Q: Near the tail end of this target sits a tryptophan, a broad aromatic surface that a binder can lie against. The target is prolyl endopeptidase from Heterodera glycines, possibly just one domain of it, and the binder is a nanobody. What do we start from?
Target sequence: MFCLLRLAIFGASNGGLLTAVCSQQRPDLFGAVITQLGLLDMLRFNKLGIGSDWVSEYGDPDNATDFSYIYKYSPLQQLSVTPGKQWPATLLLSADHDDLVDVSHTLKYTAQLYHLLRTNAESWQRNPVVAKILVDQGHAFTGTPTEKKIKEKVDIYTFIARALGLKWTE
Starting nanobody: QVQLQESGGGLVQAGGSLRLSCAASAAGLSILLLGWYRQAPGKERAAAAAAFDNGRRAAADSVKGRFTISRDNAKNTVYLQMNSLKPEDTAVYYCAAILDSDIYPRYWGQGTQVTVSS

The predicted pose of the binder on its target:
Amino acid sequence: MFCLLRLAIFGASNGGLLTAVCSQQRPDLFGAVITQLGLLDMLRFNKLGIGSDWVSEYGDPDNATDFSYIYKYSPLQQLSVTPGKQWPATLLLSADHDDLVDVSHTLKYTAQLYHLLRTNAESWQRNPVVAKILVDQGHAFTGTPTEKKIKEKVDIYTFIARALGLKWTE
Amino acid sequence: QVQLQESGGGLVQAGGSLRLSCAASAAGLSILLLGWYRQAPGKERAAAAAAFDNGRRAAADSVKGRFTISRDNAKNTVYLQMNSLKPEDTAVYYCAAILDSDIYPRYWGQGTQVTVSS
Repeated sequence: MFCLLRLAIFGASNGGLLTAVCSQQRPDLFGAVITQLGLLDMLRFNKLGIGSDWVSEYGDPDNATDFSYIYKYSPLQQLSVTPGKQWPATLLLSADHDDLVDVSHTLKYTAQLYHLLRTNAESWQRNPVVAKILVDQGHAFTGTPTEKKIKEKVDIYTFIARALGLKWTE
Repeated sequence: QVQLQESGGGLVQAGGSLRLSCAASAAGLSILLLGWYRQAPGKERAAAAAAFDNGRRAAADSVKGRFTISRDNAKNTVYLQMNSLKPEDTAVYYCAAILDSDIYPRYWGQGTQVTVSS
């Protein structure tokens, strides 16, 4: 019997890669995961946004040697769900004008995760998996109007309430 | 550091009421959520009710309509008014705080026992 420890992790940009990898490898350890602006397709990161600038850091996916080890931790390509194991409550946040970490990282990851959960986990998955793409926003949401920041905070609070098993009373 | 101090627990007959309070001392820290968790004998600790810093409030289905949470941001104090108490509400009640940008309770009180007799 595994322990139901409800760890929560939050990461942005490079930290988003970490949160995705950790939640995939140990979904049993996390009750909630927030992945913000995450690097999620590591086989193509060098062709997205300014990702070519990070080849020296992560390796070159177009090089056969580097490809083989990048593949092992690329969140998009390593996604799988285990029958009967709850996928943690997951919030994926991105922005459609993110010129550092392209929005396609989140869009592709969300589509694949939703597909796997829908086809393999409908009967037992209860934790929410939600993606939100902010329109006309950039990396780290700089320049975001106050009204949009308030809406994002409300979405985060709604996610927290649901992860805790609570419903609004007002 | 955040310190949480609960009060108000005790023994009450079914159908009765209790009011719990939790005072938080938070030297310059922003507390996103103050809430009440409970742990019944043999069960895991679970959230019962929560109050967010923006005034929104939430409760578990099992206590909704019977428990009312309120929060005084100026005093960093949260209250739980528990009405129509049932024996299954018997538990240790813990105050908990989630700091800004966290989604997990980082600070806990020592707990206060609530016992509902039939």

A: That tryptophan is W168 of the target, counting straight along the chain; the nanobody is numbered the same way, not by an antibody scheme. Structures and binding effects here are all computed, and however plausible they look, nobody has measured them. In the starting model, the binder's F52, R56 and A58, all in CDR2, lie against W168. F52 also reaches the target's Y157 and I160, and D53 hydrogen-bonds to Y157. Next to W168, the binder's R57 and A59 make backbone hydrogen bonds to T169 and K167, and D61 forms a salt bridge with K167. On the other side, CDR3 reaches a greasy region through I103, which touches A8, A32, I34 and I160, and Y104, which touches A8.

Q: Round 1 is D102P, in CDR3. Does it give this binder better affinity for the target than the starting design has?

A: No, about equal affinity is predicted, so the starting design stays the best design so far. D102 has no steady contact with the target, and neither does P102. Nearby, L32 gains contact with the target's I160 while I103 loses it. Removing a charge that touches nothing plausibly changes little.

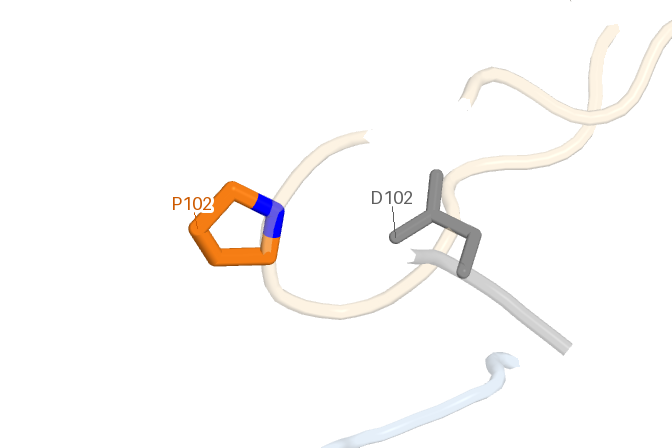
D102P in close-up, with the old side chain gray and the new one orange; no target residue, which would be blue, is close enough to be drawn. These views use one predicted model apiece and draw its polar contacts as dashes; the description keeps to bonds found in a majority of the models.

Q: Round 2 puts an aromatic ring at the same place: D102Y. Does it weaken or strengthen the predicted association with the target?

A: It does neither, according to the prediction, and the starting design is kept. Y102 only grazes the target's F10 and G11, and I103 again loses I160. A large side chain with so little to rest on probably has little to add.

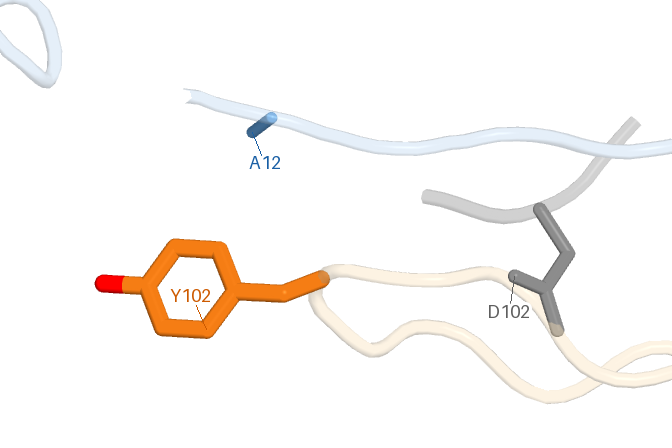
D102Y in close-up, with the target's A12 drawn.

Q: Round 3 moves to CDR2 with N54Q, which keeps the amide but lengthens the side chain. Does it help or hurt?

A: Neither, as predicted, and the starting design still stands. Both N54 and Q54 rest on the target's Y157. The modelled pose shifts, though: D53 gains a salt bridge with K153 and R56 reaches Y157, while D61 no longer packs on K167, I103 leaves I160 and Y104 leaves A8. Those gains and losses may roughly cancel.

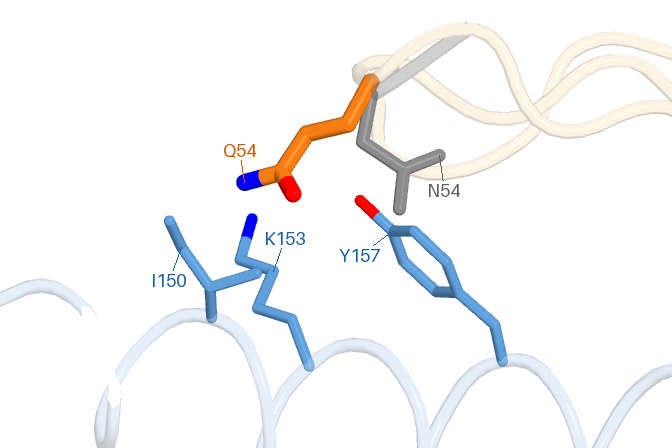
N54Q in close-up, with the target's I150, K153 and Y157 drawn.

Q: Round 4 is Y107P, near the end of CDR3. Does it give better affinity than the best design so far?

A: Yes, far better affinity is predicted, and Y107P is carried forward. Y107 has no steady contact, whereas P107 packs on the target's C3. The pose also shifts: L32 now meets F10, and Y37 packs on L7 and hydrogen-bonds to the backbone of R6. I103 loses I160 and Y104 loses A8. The likely benefit is the new placement as a whole, more than the one small contact proline makes.

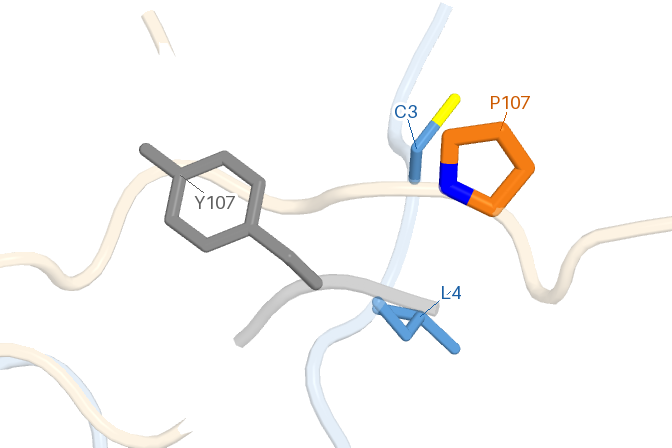
Y107P in close-up, with the target's C3 and L4 drawn.

Q: Round 5 is I103Y. In the new pose, I103 lies against the target's I9, L18, T19 and C22. Does the substitution weaken or strengthen the association?

A: It weakens it, by the prediction, so the Y107P design remains the best so far. Y103 keeps I9 and L18 and adds G15, but loses T19 and C22. Around it, L32 lets go of F10, and both Y37 and A96 let go of L7. A bulkier, more polar side chain probably suits this mostly greasy pocket less well than isoleucine.

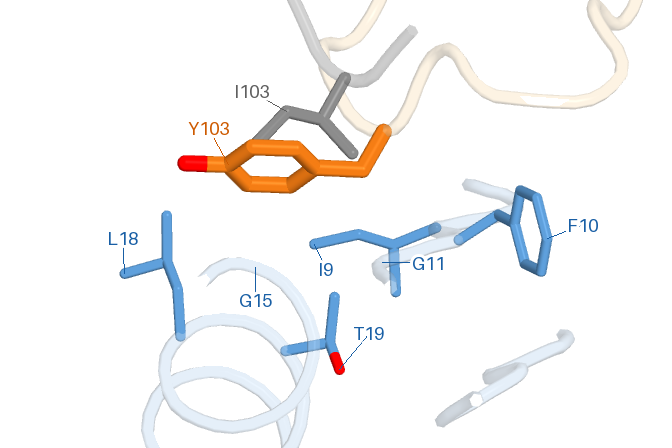
I103Y in close-up, with the target's I9, F10, G11, G15, L18 and T19 drawn.

Q: Round 6 trims a side chain at the start of CDR3: I98V. Does it help or hurt?

A: It helps, according to the prediction, and I98V joins Y107P in the best design so far. The contacts don't explain why: I98 packs on the target's L7 and A8, while the smaller V98 keeps only A8. The side chain stays greasy, but the gain can't be read from a contact list that gets shorter.

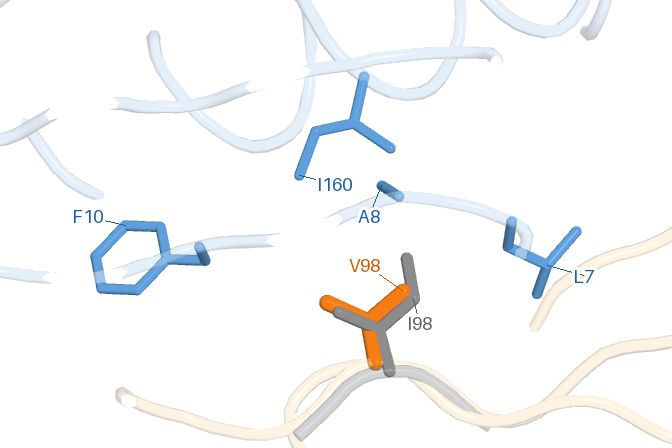
I98V in close-up, with the target's L7, A8, F10 and I160 drawn.

Q: Round 7 is D100L, swapping a charged side chain for a greasy one beside the target's F10. Does it give better affinity than the best design so far?

A: No, about equal affinity is predicted, and D100 stays. Both D100 and L100 pack on F10, with no other contact changing. Leucine is the more natural partner for a phenylalanine, but here that seems to buy nothing extra.

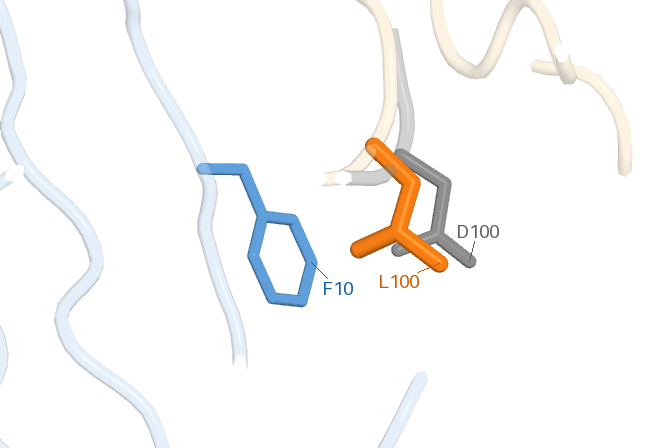
D100L in close-up, with the target's F10 drawn.

Q: Round 8 makes four substitutions together: R57P in CDR2, and V98I, R106L and P107Y in CDR3. Two of them, V98I and P107Y, restore starting residues. Does the set weaken or strengthen the association?

A: It weakens it by a large margin in the prediction, so the design with Y107P and I98V is kept. P57 holds the backbone hydrogen bonds to the target's T169 and also packs on E170. I98 loses the contact V98 has with A8, L106 only brushes L4, and Y107 touches nothing steadily. The pose shifts too: L32 loses F10, while F52 gains A161 and Y104 gains F10 and I160. Undoing two favorable changes is a plausible part of the loss, but the four can't be separated.

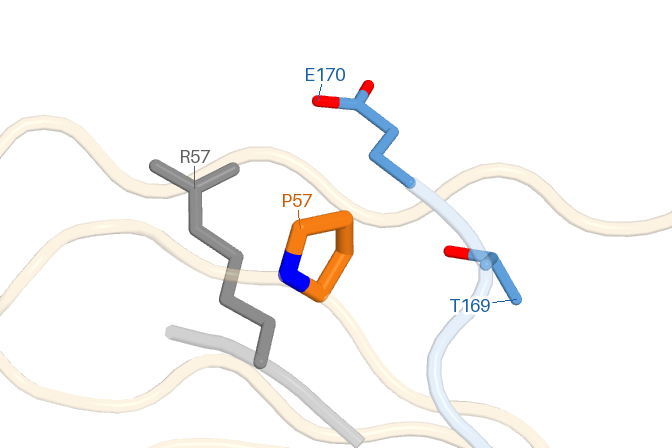
R57P in close-up, with the target's T169 and E170 drawn.

Q: Round 9 is G55Y, in CDR2, where the glycine has no steady contact. Does it help or hurt?

A: It hurts, and the predicted loss is large, so G55 stays. Y55 finds no steady contact either, yet its neighbors change. D53 loses both its salt bridge with the target's K153 and its hydrogen bond to Y157, and L32 loses F10. F52 gains A161 and R56 gains Y157, apparently not enough to compensate. The likely reason is that a bulky ring in place of glycine disturbs the loop that positions D53.

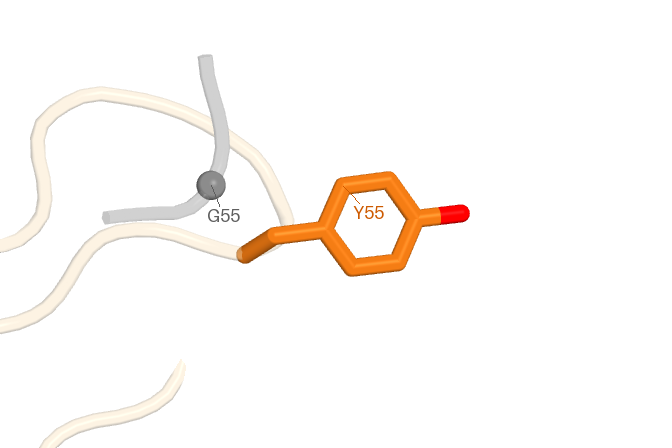
G55Y in close-up; no target residue is close enough to be drawn.

Q: Round 10 is another set of four: R57T in CDR2, with L99Y, D102P and R106L in CDR3. Does it give better affinity than the best design so far?

A: Yes, better affinity is predicted, and all four are carried forward. T57 keeps the backbone hydrogen bonds to the target's T169 and adds one from its side chain. P102, which touched nothing in round 1, now packs on I9, G15 and L18, where D102 merely grazed F10. L106 packs on L7, L29 and F30, where R106 had no steady partner. Y99 brushes F10 just as L99 did, and R45 gains L5. Greasy side chains meeting a greasy surface probably contribute, but no single substitution can claim the gain.

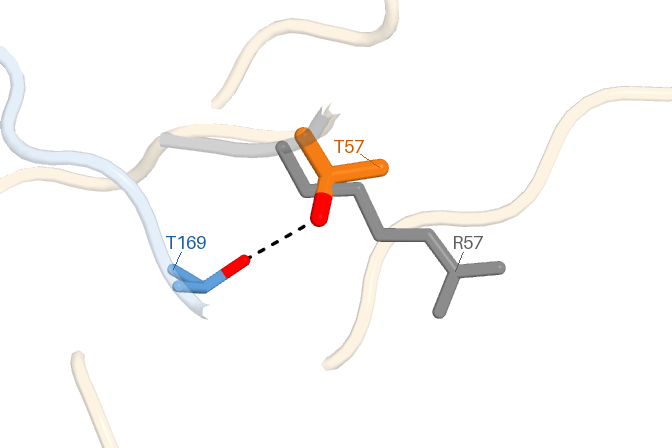
R57T in close-up, with the target's T169 drawn.

Q: Round 11 is A59E, placing a negative charge near the target's K167. Does it weaken or strengthen the association?

A: It does neither, as predicted, and A59 stays. E59 keeps the backbone hydrogen bond with K167 and packs on T169, but no salt bridge with K167 appears. K64 loses T169, and Y37 loses L7 while P107 gains it. The new contact is probably offset by those it displaces.

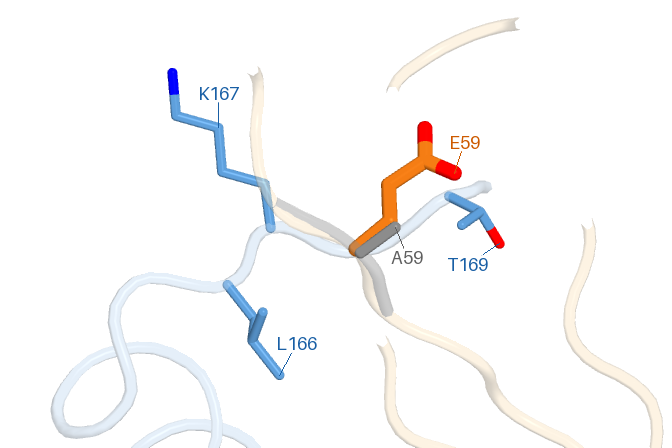
A59E in close-up, with the target's L166, K167 and T169 drawn.

Q: Round 12 returns to position 100 with D100E, the same charge on a longer side chain. Does it help or hurt?

A: Neither, by the prediction, and D100 stays again. D100 packs on the target's F10, while E100 makes only slight contact with F10 and G11. With leucine also level in round 7, this position seems tolerant of both charge and grease.

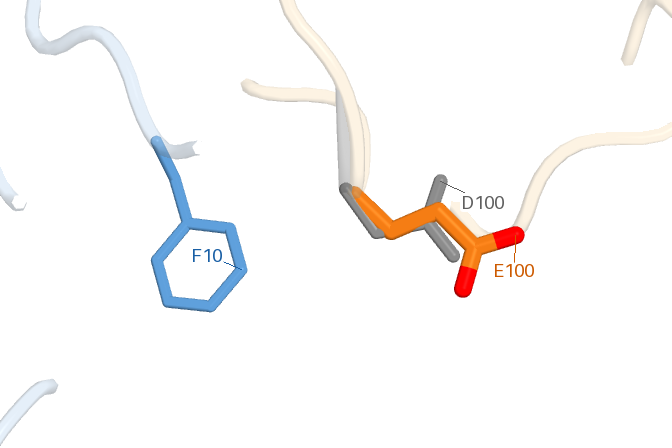
D100E in close-up, with the target's F10 drawn.

Q: Round 13 combines L33I in CDR1, F52Y and N54Q in CDR2, and V98Y in CDR3. Does the set give better affinity than the best design so far?

A: No, far poorer affinity is predicted, and the round 10 design is kept. Several contacts actually look richer. Y52 hydrogen-bonds to the backbone of the target's Y157 and A161 and still packs on Y157 and W168, though it loses I160. I33 packs on I160, Q54 moves from Y157 to K153, and Y98 touches A8 and I160. Against that, L106 and W108 both lose L7. Polar or bulkier side chains may disturb the greasy packing, but the culprit can't be singled out; N54Q alone was neutral in the starting design.

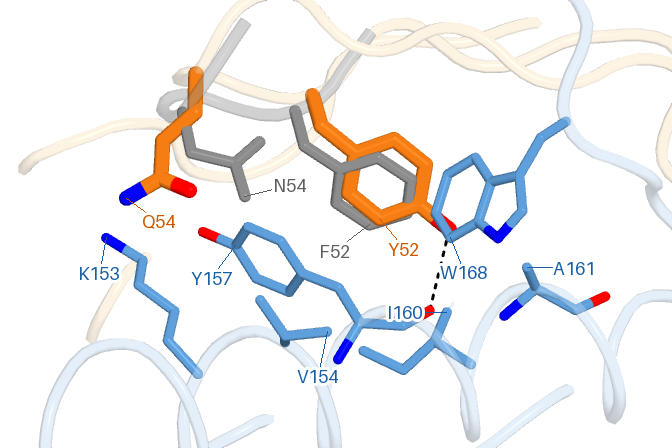
F52Y and N54Q in close-up, with the target's K153, V154, Y157, I160, A161 and W168 drawn.

Q: Round 14 is R56K. R56 packs on W168 and forms a salt bridge with the target's E170. Does the substitution weaken or strengthen the association?

A: It does neither, in the prediction, and R56 stays. K56 still packs on W168 but loses the salt bridge with E170. That bridge therefore seems to add little, while the contact with W168 is common to both versions.

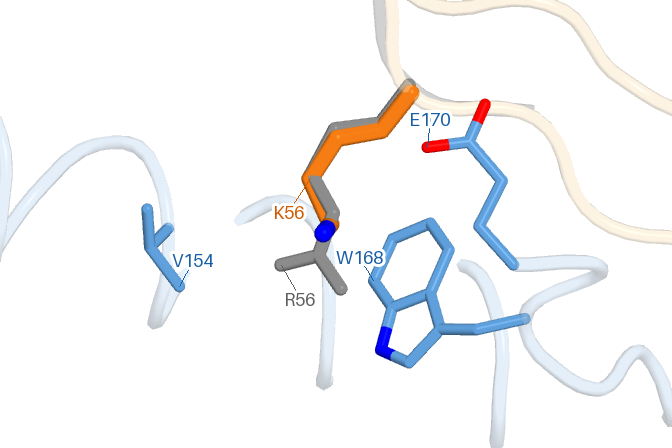
R56K in close-up, with the target's V154, W168 and E170 drawn.

Q: Round 15 is A58H. A58 is a small side chain resting on the target's L166 and W168. Does it help or hurt?

A: It hurts, with a large predicted loss, and A58 stays. The model doesn't settle on a reliable placement for this variant, so there are no new contacts to compare. Histidine is bigger and more polar than alanine, and probably doesn't fit where A58 sits close to the target.

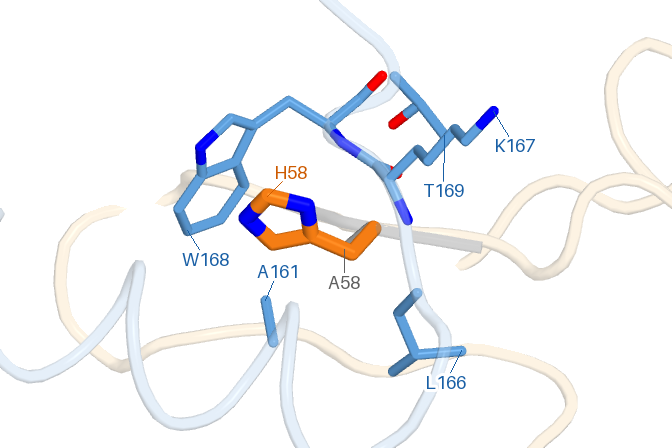
A58H in close-up, laid onto the earlier design's pose, with the target's A161, L166, K167, W168 and T169 drawn.

Q: So which design comes out on top?

A: The round 10 design, carrying R57T, I98V, L99Y, D102P, R106L and Y107P. It is predicted to bind far better than the start, with a confidently modelled interface.
Final nanobody: QVQLQESGGGLVQAGGSLRLSCAASAAGLSILLLGWYRQAPGKERAAAAAAFDNGRTAAADSVKGRFTISRDNAKNTVYLQMNSLKPEDTAVYYCAAVYDSPIYPLPWGQGTQVTVSS

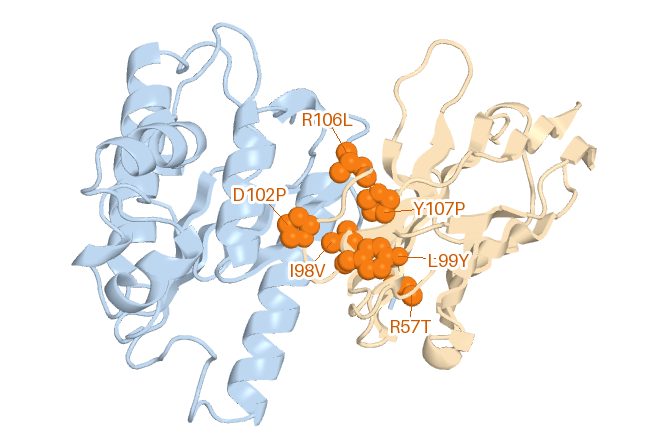
The whole final complex, with the target pale blue, the binder pale orange, and the side chains that differ from the start shown as orange spheres.

Q: What does this target want from a binder?

A: The predictions favor two cooperating surfaces. Around W168, CDR2 should stay compact and well shaped: F52 on Y157, I160 and W168, a small alanine at 58, and glycine at 55 so that D53 can keep its polar contacts with K153 and Y157. At 57, threonine adds a side-chain hydrogen bond to T169, though its own share of the gain is untested. Position 56 needs a long side chain that can lie on W168, and arginine and lysine appear equivalent.

The other surface is greasy, running through L7, A8, I9, F10 and L18 to L29 and F30. Here CDR3 does best with valine at 98 and proline at 107, each favored when changed alone, and with isoleucine rather than tyrosine at 103. Proline at 102 and leucine at 106 make good contacts in the best design, but their value depends on context: P102 alone was neutral, and L106 also appeared in a losing set. Positions 54, 59 and 100 tolerated the single changes tried, so they offer less leverage.

What to avoid is bulk where the fit is tight, above all at 55 and 58. It is also unwise to judge a substitution by its new contacts alone: round 13 gained hydrogen bonds and was still predicted to be far worse.